Target, NYN domain-containing protein from Nocardioides cavernae: MSAAPVVTLDAPEDPVPLPGGPRATAQQHDVIGSVGPITALLWDLDNVTTKWRHLPELVAVLGEFAGPHAPKIAAGRRSTARRWAPLLNECGFETHSGGRSKSGADRQLLVRARQLHRSGVHRFLLASNDGDLARVAKLGELHVVTLDRRHVSQRLVGCASSIVVLRPIPALAHPESAAWTLGDVTPHA
Starting design, a nanobody, numbered sequentially along the chain: QVQLVESGGGLVQAGGSLRLSCAASGSTFSKLALGWYRQAPGKQREVVATSNTAGPTPYADSVKGRFTISRDNDKNTVDLQMNNLKPEDTADYYCRALRLIEFLNLVDYWGQGTQVTVSS

This is the structural model for those sequences.
């Protein structure tokens, strides 16, 4: 599966066009009924993160990458969640504190993922390198978003439908590079 | 396909104001997430403010309260009103557009930039 530049309302990955969902019959059957499952974004704030001055851009890019209607769930340790929540709330994220334990944030993401699954969400963007979150793949199609492919746990590599790398812009002499841009997409990890 | 043209840069004294404008063409403007970025010499490009397709507008902490991003869907422009400018705001300012074409296909476009110099 590879990310291909195609129309935003269309079905998913490249080697096997999706015959998913109820059939749309004719044009008046609402082009909006075109395929594309609802995607949710799950963001592990302590794991996939950046320096404070670059955080507004990472928030904006992840939000746009997830799409305008995606549920956006963020979780982190208490201090991280409190610090970032004003910005995240401004961008439509639902922010959760995991308390002081490392696993608390993962637990919050898993709880929300199960709830979203019960509400019909079967496709997840996971911004985390943490293998404990590989269990999200039991709830649907899992796509891992990371800032460094080398940090992605092998458990996630083994179950993700793709791994998407967002790369920060280095200091540039030329304006054509992006600040955070789509990097490598590795289908069928 | 998407073209972005910035204007409004120049030299201004500290405490002054400038208004940058970015005209977008070549795509449906309402589907573009737009933002302003800046890059000072020798530094990494950083976000200043964004105007997402349907969402609120995050600002960098260093400009919050002084800069205002605004979007005009009739003129296909995104503007950055910069007030109370400081020498540390000196940079090349760039307009960026993001569009999610389809799942996992986020495409970005950049303008060529406009220079802002804030003198003491």
């Amino acid at each position: 599966m590879s990310a291909a530049p195609v129309v935003t309302l269309d079905a998913p990955e490249d080697p096997v066009p999706l015959p998913g969902g109820p059939r749309a019959t004719a044009q008046q059957h609402d082009v909006i009924g075109s395929v594309g499952p609802i995607t949710a974004l799950l963001w592990d704030l302590d794991n996939v993160t950046t320096k404070w001055r670059h955080l507004p851009e990472l928030v904006a890019v992840l939000g746009e990458f997830a799409g305008p209607h995606a549920p956006k769930i963020a979780a982190g340790r208490r201090s991280t969640a409190r610090r970032w929540a004003p910005l995240l709330n401004e961008c439509g994220f639902e922010t959760h504190s995991g308390g002081r334990s490392k696993s608390g944030a993962d637990r919050q993401l898993l709880v929300r993922a199960r709830q979203l699954h019960r509400s019909g969400v079967h496709r997840f963007l996971l911004a985390s390198n943490d293998g404990d979150l590989a269990r999200v793949a039991k709830l649907g199609e899992l796509h891992v978003v990371t800032l460094d492919r080398r940090h992605v746990s092998q458990r996630l590599v083994g179950c993700a439908s793709s791994i998407v790398v967002l790369r920060p812009i280095p200091a540039l002499a030329h304006p054509e590079s992006a600040a955070w841009t789509l990097g490598d997409v590795t289908p069928h990890a | 396909q998407v073209q972005l043209v910035e204007s409004g840069g120049g030299l201004v004294q500290a405490g002054g104001s400038l208004r940058l404008s970015c005209a977008a063409s070549g795509s449906t403007f309402s589907k573009l997430a737009l933002g302003w970025y800046r890059q000072a010499p020798g530094k990494q490009r950083e976000v200043v403010a964004t105007s997402n397709t349907a969402g609120p507008t995050p600002y960098a902490d260093s400009v919050k309260g002084r800069f205002t991003i605004s979007r005009d869907n009739d003129k296909n422009t995104v503007d950055l009103q910069m007030n109370n400018l400081k020498p540390e705001d000196t940079a090349d300012y760039y307009c960026r557009a993001l569009r999610l074409i389809e799942f996992l296909n986020l495409v970005d476009y950049w303008g060529q930039g406009t220079q802002v110099t804030v003198s003491s």

Nothing here has been assayed: every structure and every effect on binding is a model's prediction.

## Step 1: I101Y

It is I101Y that is being evaluated, and the resulting binder is predicted to be a far looser binder of the target than the reference. Ile101 sits in CDR3 and has no lasting contact with the target. With Tyr101 the model finds no placement it trusts, so no new contacts can be read. The old contacts don't explain so large a drop; perhaps the larger, more polar side chain disturbs the loop. The starting design remains the reference.

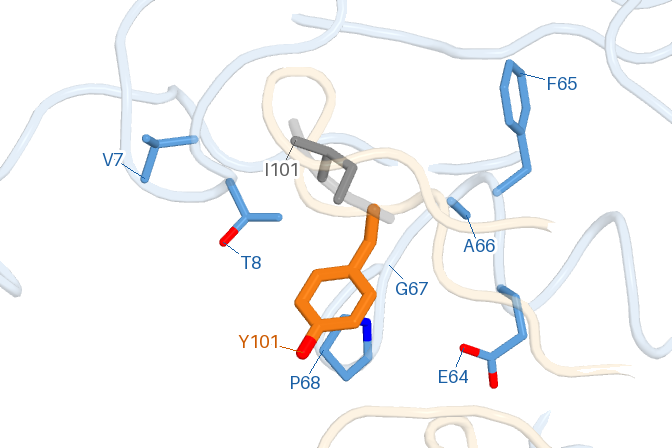
I101Y laid onto the earlier design's pose, with the old side chain in gray, the new one in orange and target residues, including Glu64, Phe65 and Pro68, in blue. Here and below, any dashes link polar atoms that lie close in one sampled model; the text goes by what most predictions agree on, which may be fewer bonds.

## Step 2: N52E with L106I

N52E and L106I, when placed together in the reference, are predicted to shift binding strongly and unfavorably. Asn52, in CDR2, only grazes the target's Ala60 and Glu64, while Leu106, in CDR3, rests against Glu64 and Phe65. The modelled variant has no reliable pose. A likely contributor is charge, since Glu52 would bring a second negative group close to the target's Glu64. The pair doesn't show how much either replacement costs. The reference is unchanged.

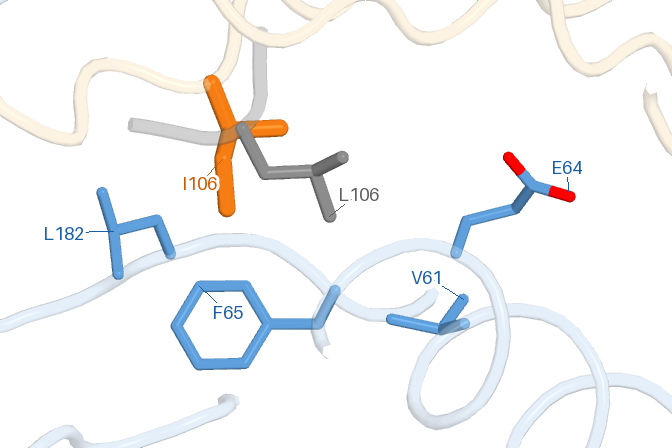
L106I laid onto the earlier design's pose, with target residues Val61, Glu64, Phe65 and Leu182.

## Step 3: N105G

Introduced into the binder, N105G gives a predicted affinity that is badly compromised. Asn105 is a CDR3 residue with only a marginal contact, to the target's Val6. Glycine takes the side chain away, and the model no longer settles on a dependable complex. Losing one faint contact seems too little to account for this; glycine's extra flexibility may unsettle the loop, though the contacts can't confirm it. The reference carries on as before.

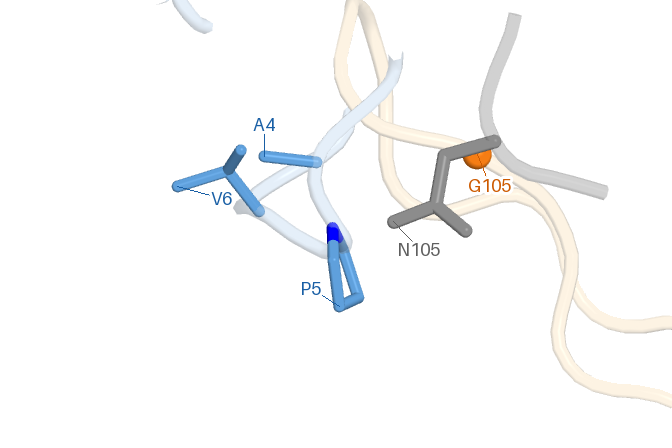
N105G laid onto the earlier design's pose, with target residues Ala4, Pro5 and Val6.

## Step 4: T50V

Looking at T50V, the predicted binding verdict is neutral. Thr50, in CDR2, lies at the edge of contact with the target's Ala60. Val50 makes that contact a firmer one, which suits two small nonpolar groups, but the modelled gain in contact brings no clear gain in predicted affinity. The reference keeps Thr50.

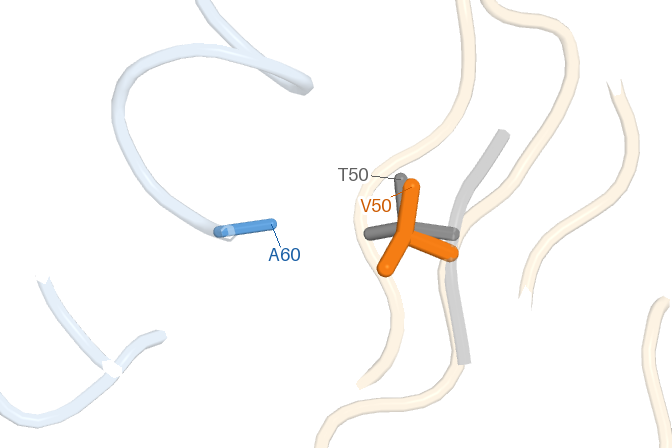
T50V beside target residue Ala60.

## Step 5: L100Y

Predicted affinity for the L100Y variant goes down, and by a large margin. Leu100, in CDR3, lies against the target's Phe65, one nonpolar side chain on another. Tyr100 is aromatic too, but it is bulkier and carries a polar hydroxyl, and the model offers no pose worth reading. The inference is that the space beside Phe65 suits leucine's size better. Leu100 stays in the reference.

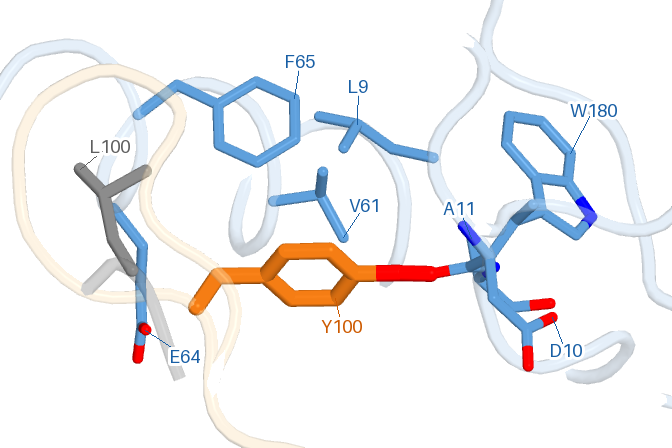
L100Y with nearby target residues, including Val61, Glu64, Phe65 and Trp180.

## Step 6: P56F with D108Y

The variant with P56F and D108Y is predicted to bind the target better. In CDR2, Pro56 touches the target's Glu90 and Cys91; Phe56 keeps both and adds Gly92. In CDR3, Asp108 only brushes Thr181, whereas Tyr108 lies against Val7 and Val61. The binder also shifts: Tyr37 gains a hydrogen bond to Glu57, while Val47 loses its contact with Glu57 and Arg96 its hydrogen bond to the backbone of Trp180. Larger aromatic side chains probably cover more of the target here, but the two replacements aren't separated. Both are carried forward in the new reference.

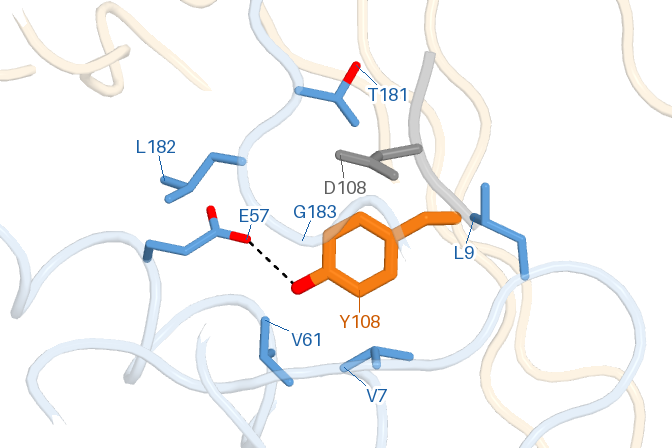
D108Y with target residues including Val7, Glu57, Val61 and Thr181.

## Step 7: L106S with V107M

It is the pair L106S and V107M that is being evaluated, and the resulting binder is predicted to be much looser on the target than the reference. Leu106 again covers the target's Glu64 and Phe65; its CDR3 neighbor Val107 has no stable contact. The modelled complex is too uncertain to give new contacts. Serine is small and polar, so it would probably leave Phe65 poorly covered, though the part played by Met107 is unknown. Neither replacement is kept.

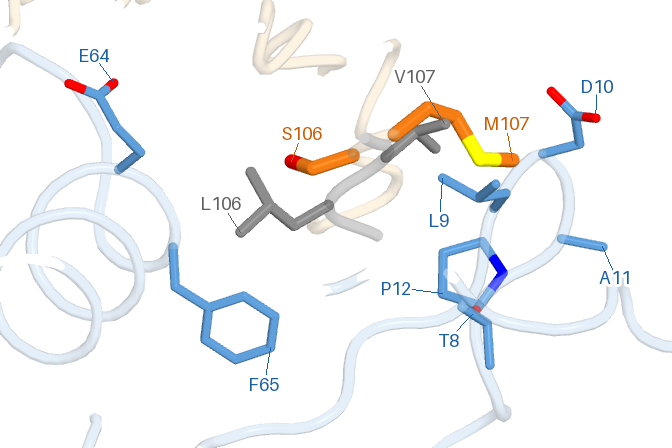
L106S and V107M laid onto the earlier design's pose, with target residues including Asp10, Pro12, Glu64 and Phe65.

## Step 8: F56W

F56W, when placed in the reference, is predicted to leave binding to the target where it was. Trp56 touches the same three target residues as Phe56: Glu90, Cys91 and Gly92. The pose moves a little, and contacts appear elsewhere, from Val47 to Glu57, Asn52 to Ala60 and Trp110 to Ile169, without a clear change in predicted affinity. One large aromatic ring seems to serve here about as well as another. The reference retains Phe56.

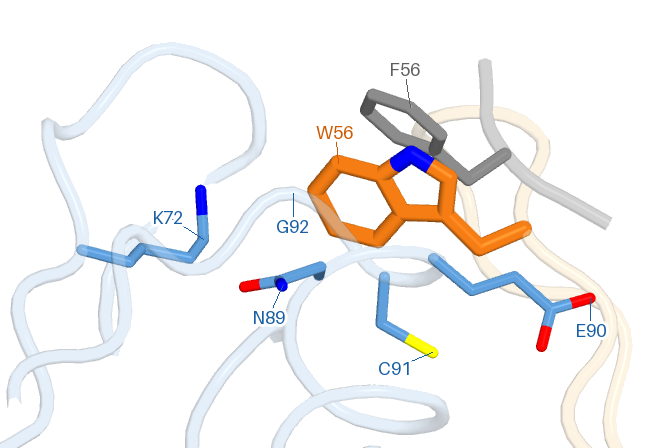
F56W with target residues including Glu90, Cys91 and Gly92.

## Step 9: L34V

Introduced into the binder, L34V gives an affinity that is predicted to be improved. Position 34 is in CDR1 and has no lasting contact with the target, either as leucine or as the slightly smaller valine. The binder's pose shifts, so the effect may be indirect, but the contacts don't explain it. Val34 joins the reference.

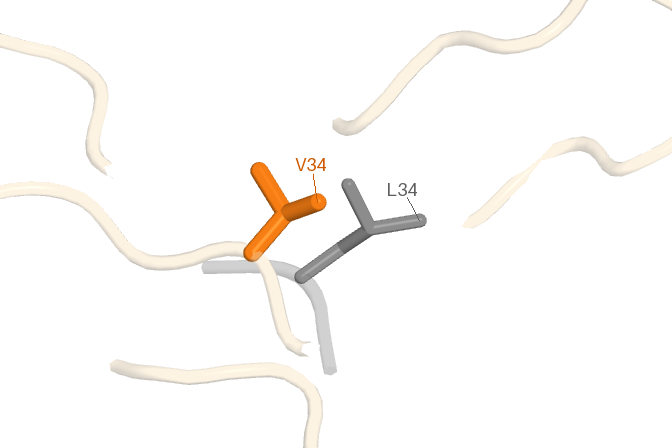
L34V, with no target residue close enough to be drawn.

## Step 10: F103Y with Y108V

Looking at F103Y together with Y108V, the predicted binding verdict is heavily unfavorable. Both positions are in CDR3. Tyr103 keeps Phe103's contacts with the target's Arg123 and His143 and adds a hydrogen bond to His143. Tyr108, in the current reference, lies along Asp10, Ala11 and Pro12 and hydrogen-bonds to the backbone of Asp10; Val108 loses all of that and only skims Ile169 and Trp180. Valine is probably too small to replace tyrosine's coverage, but the pair doesn't assign the loss to one position. The reference keeps Phe103 and Tyr108.

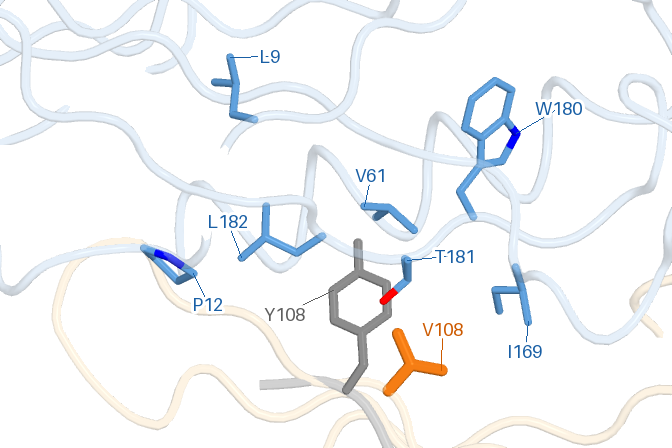
Y108V with target residues including Pro12, Ile169, Trp180 and Thr181.

## Step 11: T53P with L100D

Predicted affinity for the variant with T53P and L100D goes down sharply. Thr53, in CDR2, holds the target's Glu64 through its backbone and its side chain, with hydrogen bonds from each. Leu100 sits against Phe65. No trustworthy pose emerges for the variant. Proline lacks threonine's hydroxyl, and aspartate would set a charge beside nonpolar Phe65, so either could plausibly hurt. The reference stands.

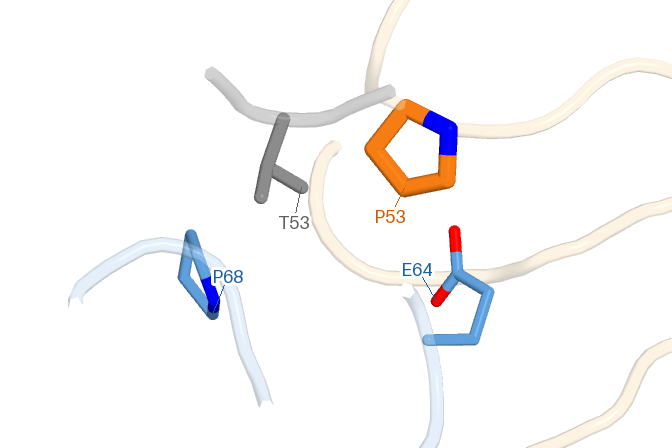
T53P with target residues Glu64 and Pro68.

## Step 12: T53V with R96Y

The variant with T53V and R96Y is predicted to bind the target worse. Val53 keeps the backbone hydrogen bond to Glu64 and reaches Pro68, but loses the side-chain hydrogen bond. In CDR3, Arg96 forms a salt bridge with the target's Glu57; Tyr96 has only a trace of contact with Ala60. As the pose shifts, Tyr37 also lets go of Glu57, while Gln44 gains His54 and Leu98 gains Ala60. The lost charge pairing with Glu57 is a likely cause, though T53V may add to it. Thr53 and Arg96 remain in the reference.

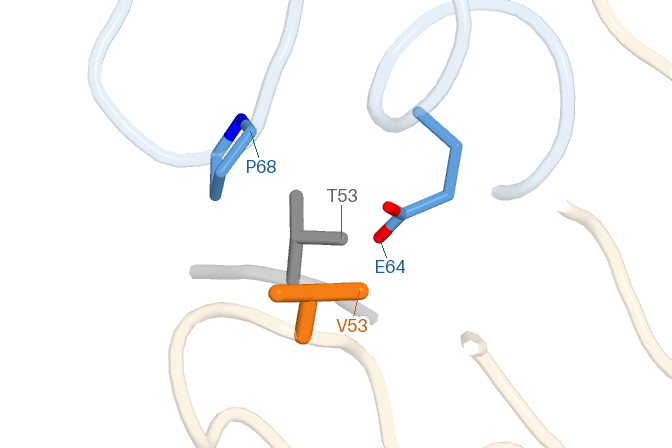
T53V with target residues Glu64 and Pro68.

## Step 13: T50V with N52L

It is T50V with N52L that is being evaluated, and the resulting binder is predicted to be a tighter binder of the target than the reference. Val50 settles on the target's Ala60, which Thr50 hardly reaches. Leu52 covers both Ala60 and Glu64, where Asn52 has only a faint contact with Glu64. The pose shifts, and Pro58 gains Pro56. Two nonpolar side chains probably suit the surface around Ala60. T50V alone was neutral in an earlier reference, which hints that Leu52 matters, but N52L isn't tested alone. Both enter the reference.

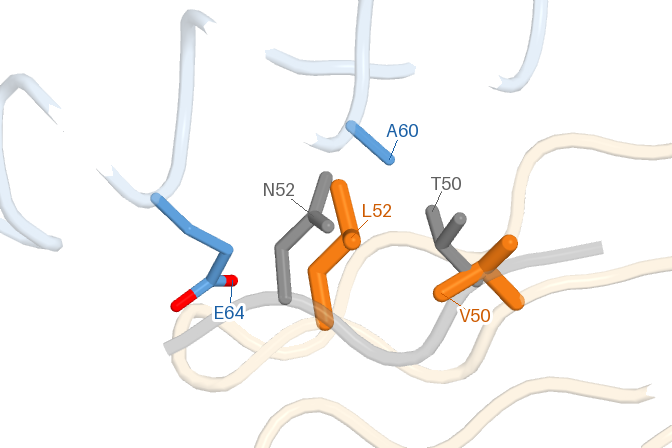
N52L and T50V with target residues Ala60 and Glu64.

## Step 14: L52F with L98F

L52F and L98F, when placed together in the reference, are predicted to shift binding unfavorably by a wide margin. Phe52 touches more of the target than Leu52 does, adding Val59, Gly63 and Cys91 to Ala60 and Glu64. Phe98, in CDR3, keeps Val61 but loses Glu64. Elsewhere Leu104 gains Val164 and Phe103 loses Leu125. The contact list doesn't explain the size of the drop; two larger rings may simply force a poorer fit. Both leucines stay.

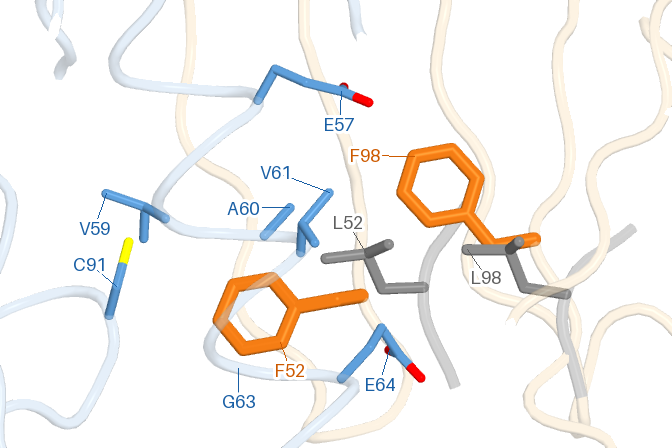
L52F and L98F with target residues including Ala60, Val61, Glu64 and Cys91.

## Step 15: F56V with L106I

Introduced into the binder, F56V and L106I together give an affinity that is predicted to be compromised. Val56 touches only Cys91, giving up Glu90 and Gly92. Ile106 still meets Glu64 and Phe65, just as Leu106 does. Leu104 gains Val164, while Phe103 loses Leu125. The smaller side chain at 56 is the more visible loss, though the pair leaves the share of each replacement open. The reference keeps Phe56 and Leu106.

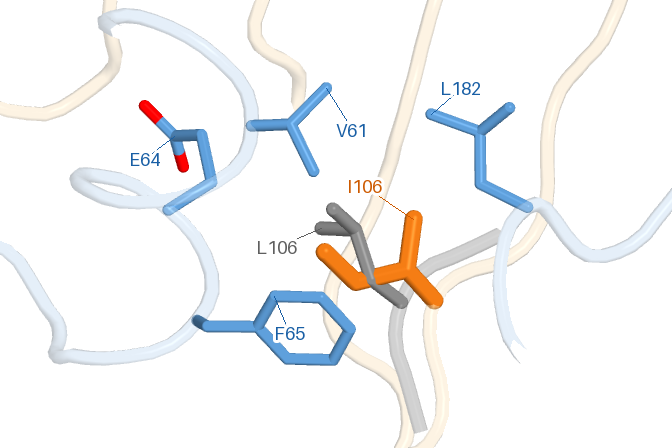
L106I with target residues Val61, Glu64, Phe65 and Leu182.

## Step 16: P58T with Y59L

Looking at P58T with Y59L, the predicted binding verdict is strongly unfavorable. Both residues are in CDR2. Pro58 touches the target's Pro56 and Cys91, and Thr58 keeps only Cys91. Tyr59 has a slight contact with Pro56, which Leu59 loses. The pose shifts, Val47 gives up Glu57, and Tyr108 gains a hydrogen bond to the backbone of Trp180. Weaker cover over the target's Pro56 is a plausible reason, shared between the two replacements. The reference is unchanged.

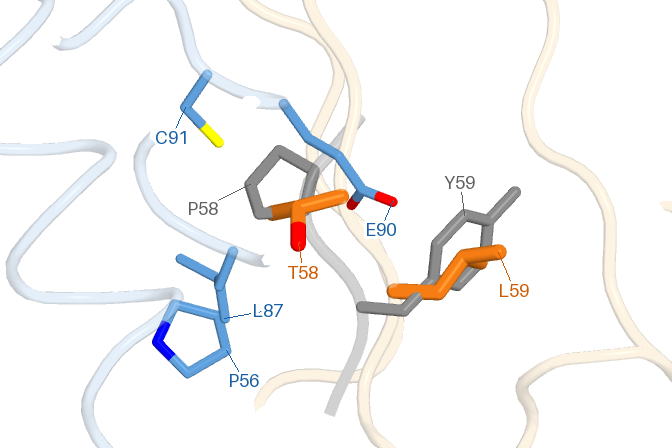
P58T and Y59L with target residues Pro56, Leu87, Glu90 and Cys91.

## The final design

The last reference is the overall best, and is predicted to bind far better than the starting design. It carries L34V, T50V, N52L, P56F and D108Y.

QVQLVESGGGLVQAGGSLRLSCAASGSTFSKLAVGWYRQAPGKQREVVAVSLTAGFTPYADSVKGRFTISRDNDKNTVDLQMNNLKPEDTADYYCRALRLIEFLNLVYYWGQGTQVTVSS

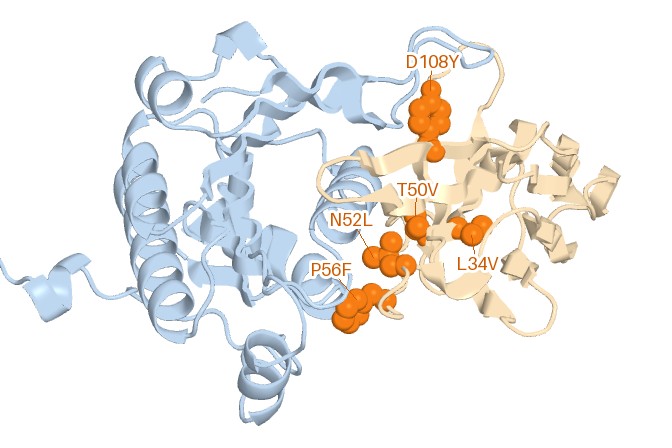
The whole final complex, with the target in pale blue, the binder in pale orange and the side chains that differ from the start as orange spheres.

## What this target wants from a binder

The predictions favor a binder that lays nonpolar side chains over the helical surface around the target's Ala60, Val61, Glu64 and Phe65, and adds a few well-placed polar contacts.

In CDR2, position 56 favors a large aromatic side chain against Glu90, Cys91 and Gly92: phenylalanine and tryptophan rank alike, while valine ranks lower in a paired test. Positions 50 and 52 do well as valine and leucine near Ala60. Glutamate or phenylalanine at 52 appears only in pairs that fail badly in the model, so both are best treated with caution. Thr53 is worth keeping for its hydrogen bonds to Glu64, and Pro58 and Tyr59 for their contact with the target's Pro56, though these positions too are tested only in pairs.

In CDR3, Arg96 offers a positive charge to Glu57. Leu100 and Leu106 cover Phe65; tyrosine at 100 is strongly disfavored by itself, and aspartate at 100 and serine at 106 fall within failing pairs. Isoleucine at 106 is unresolved. Phe103 lies against Arg123 and His143, and the hydrogen bond that tyrosine adds there doesn't rescue its pair. Tyr108 is favored over valine only in combination, and its contacts move from one reference to the next, so its role is less certain.

Contact alone is an incomplete guide. Ile101 and Asn105 touch little or nothing, yet replacing either is predicted to be very costly, while L34V helps without touching the target. What to avoid, then, is added negative charge near Glu64, polar or oversized side chains beside Phe65, and casual changes to CDR3 residues that merely look idle.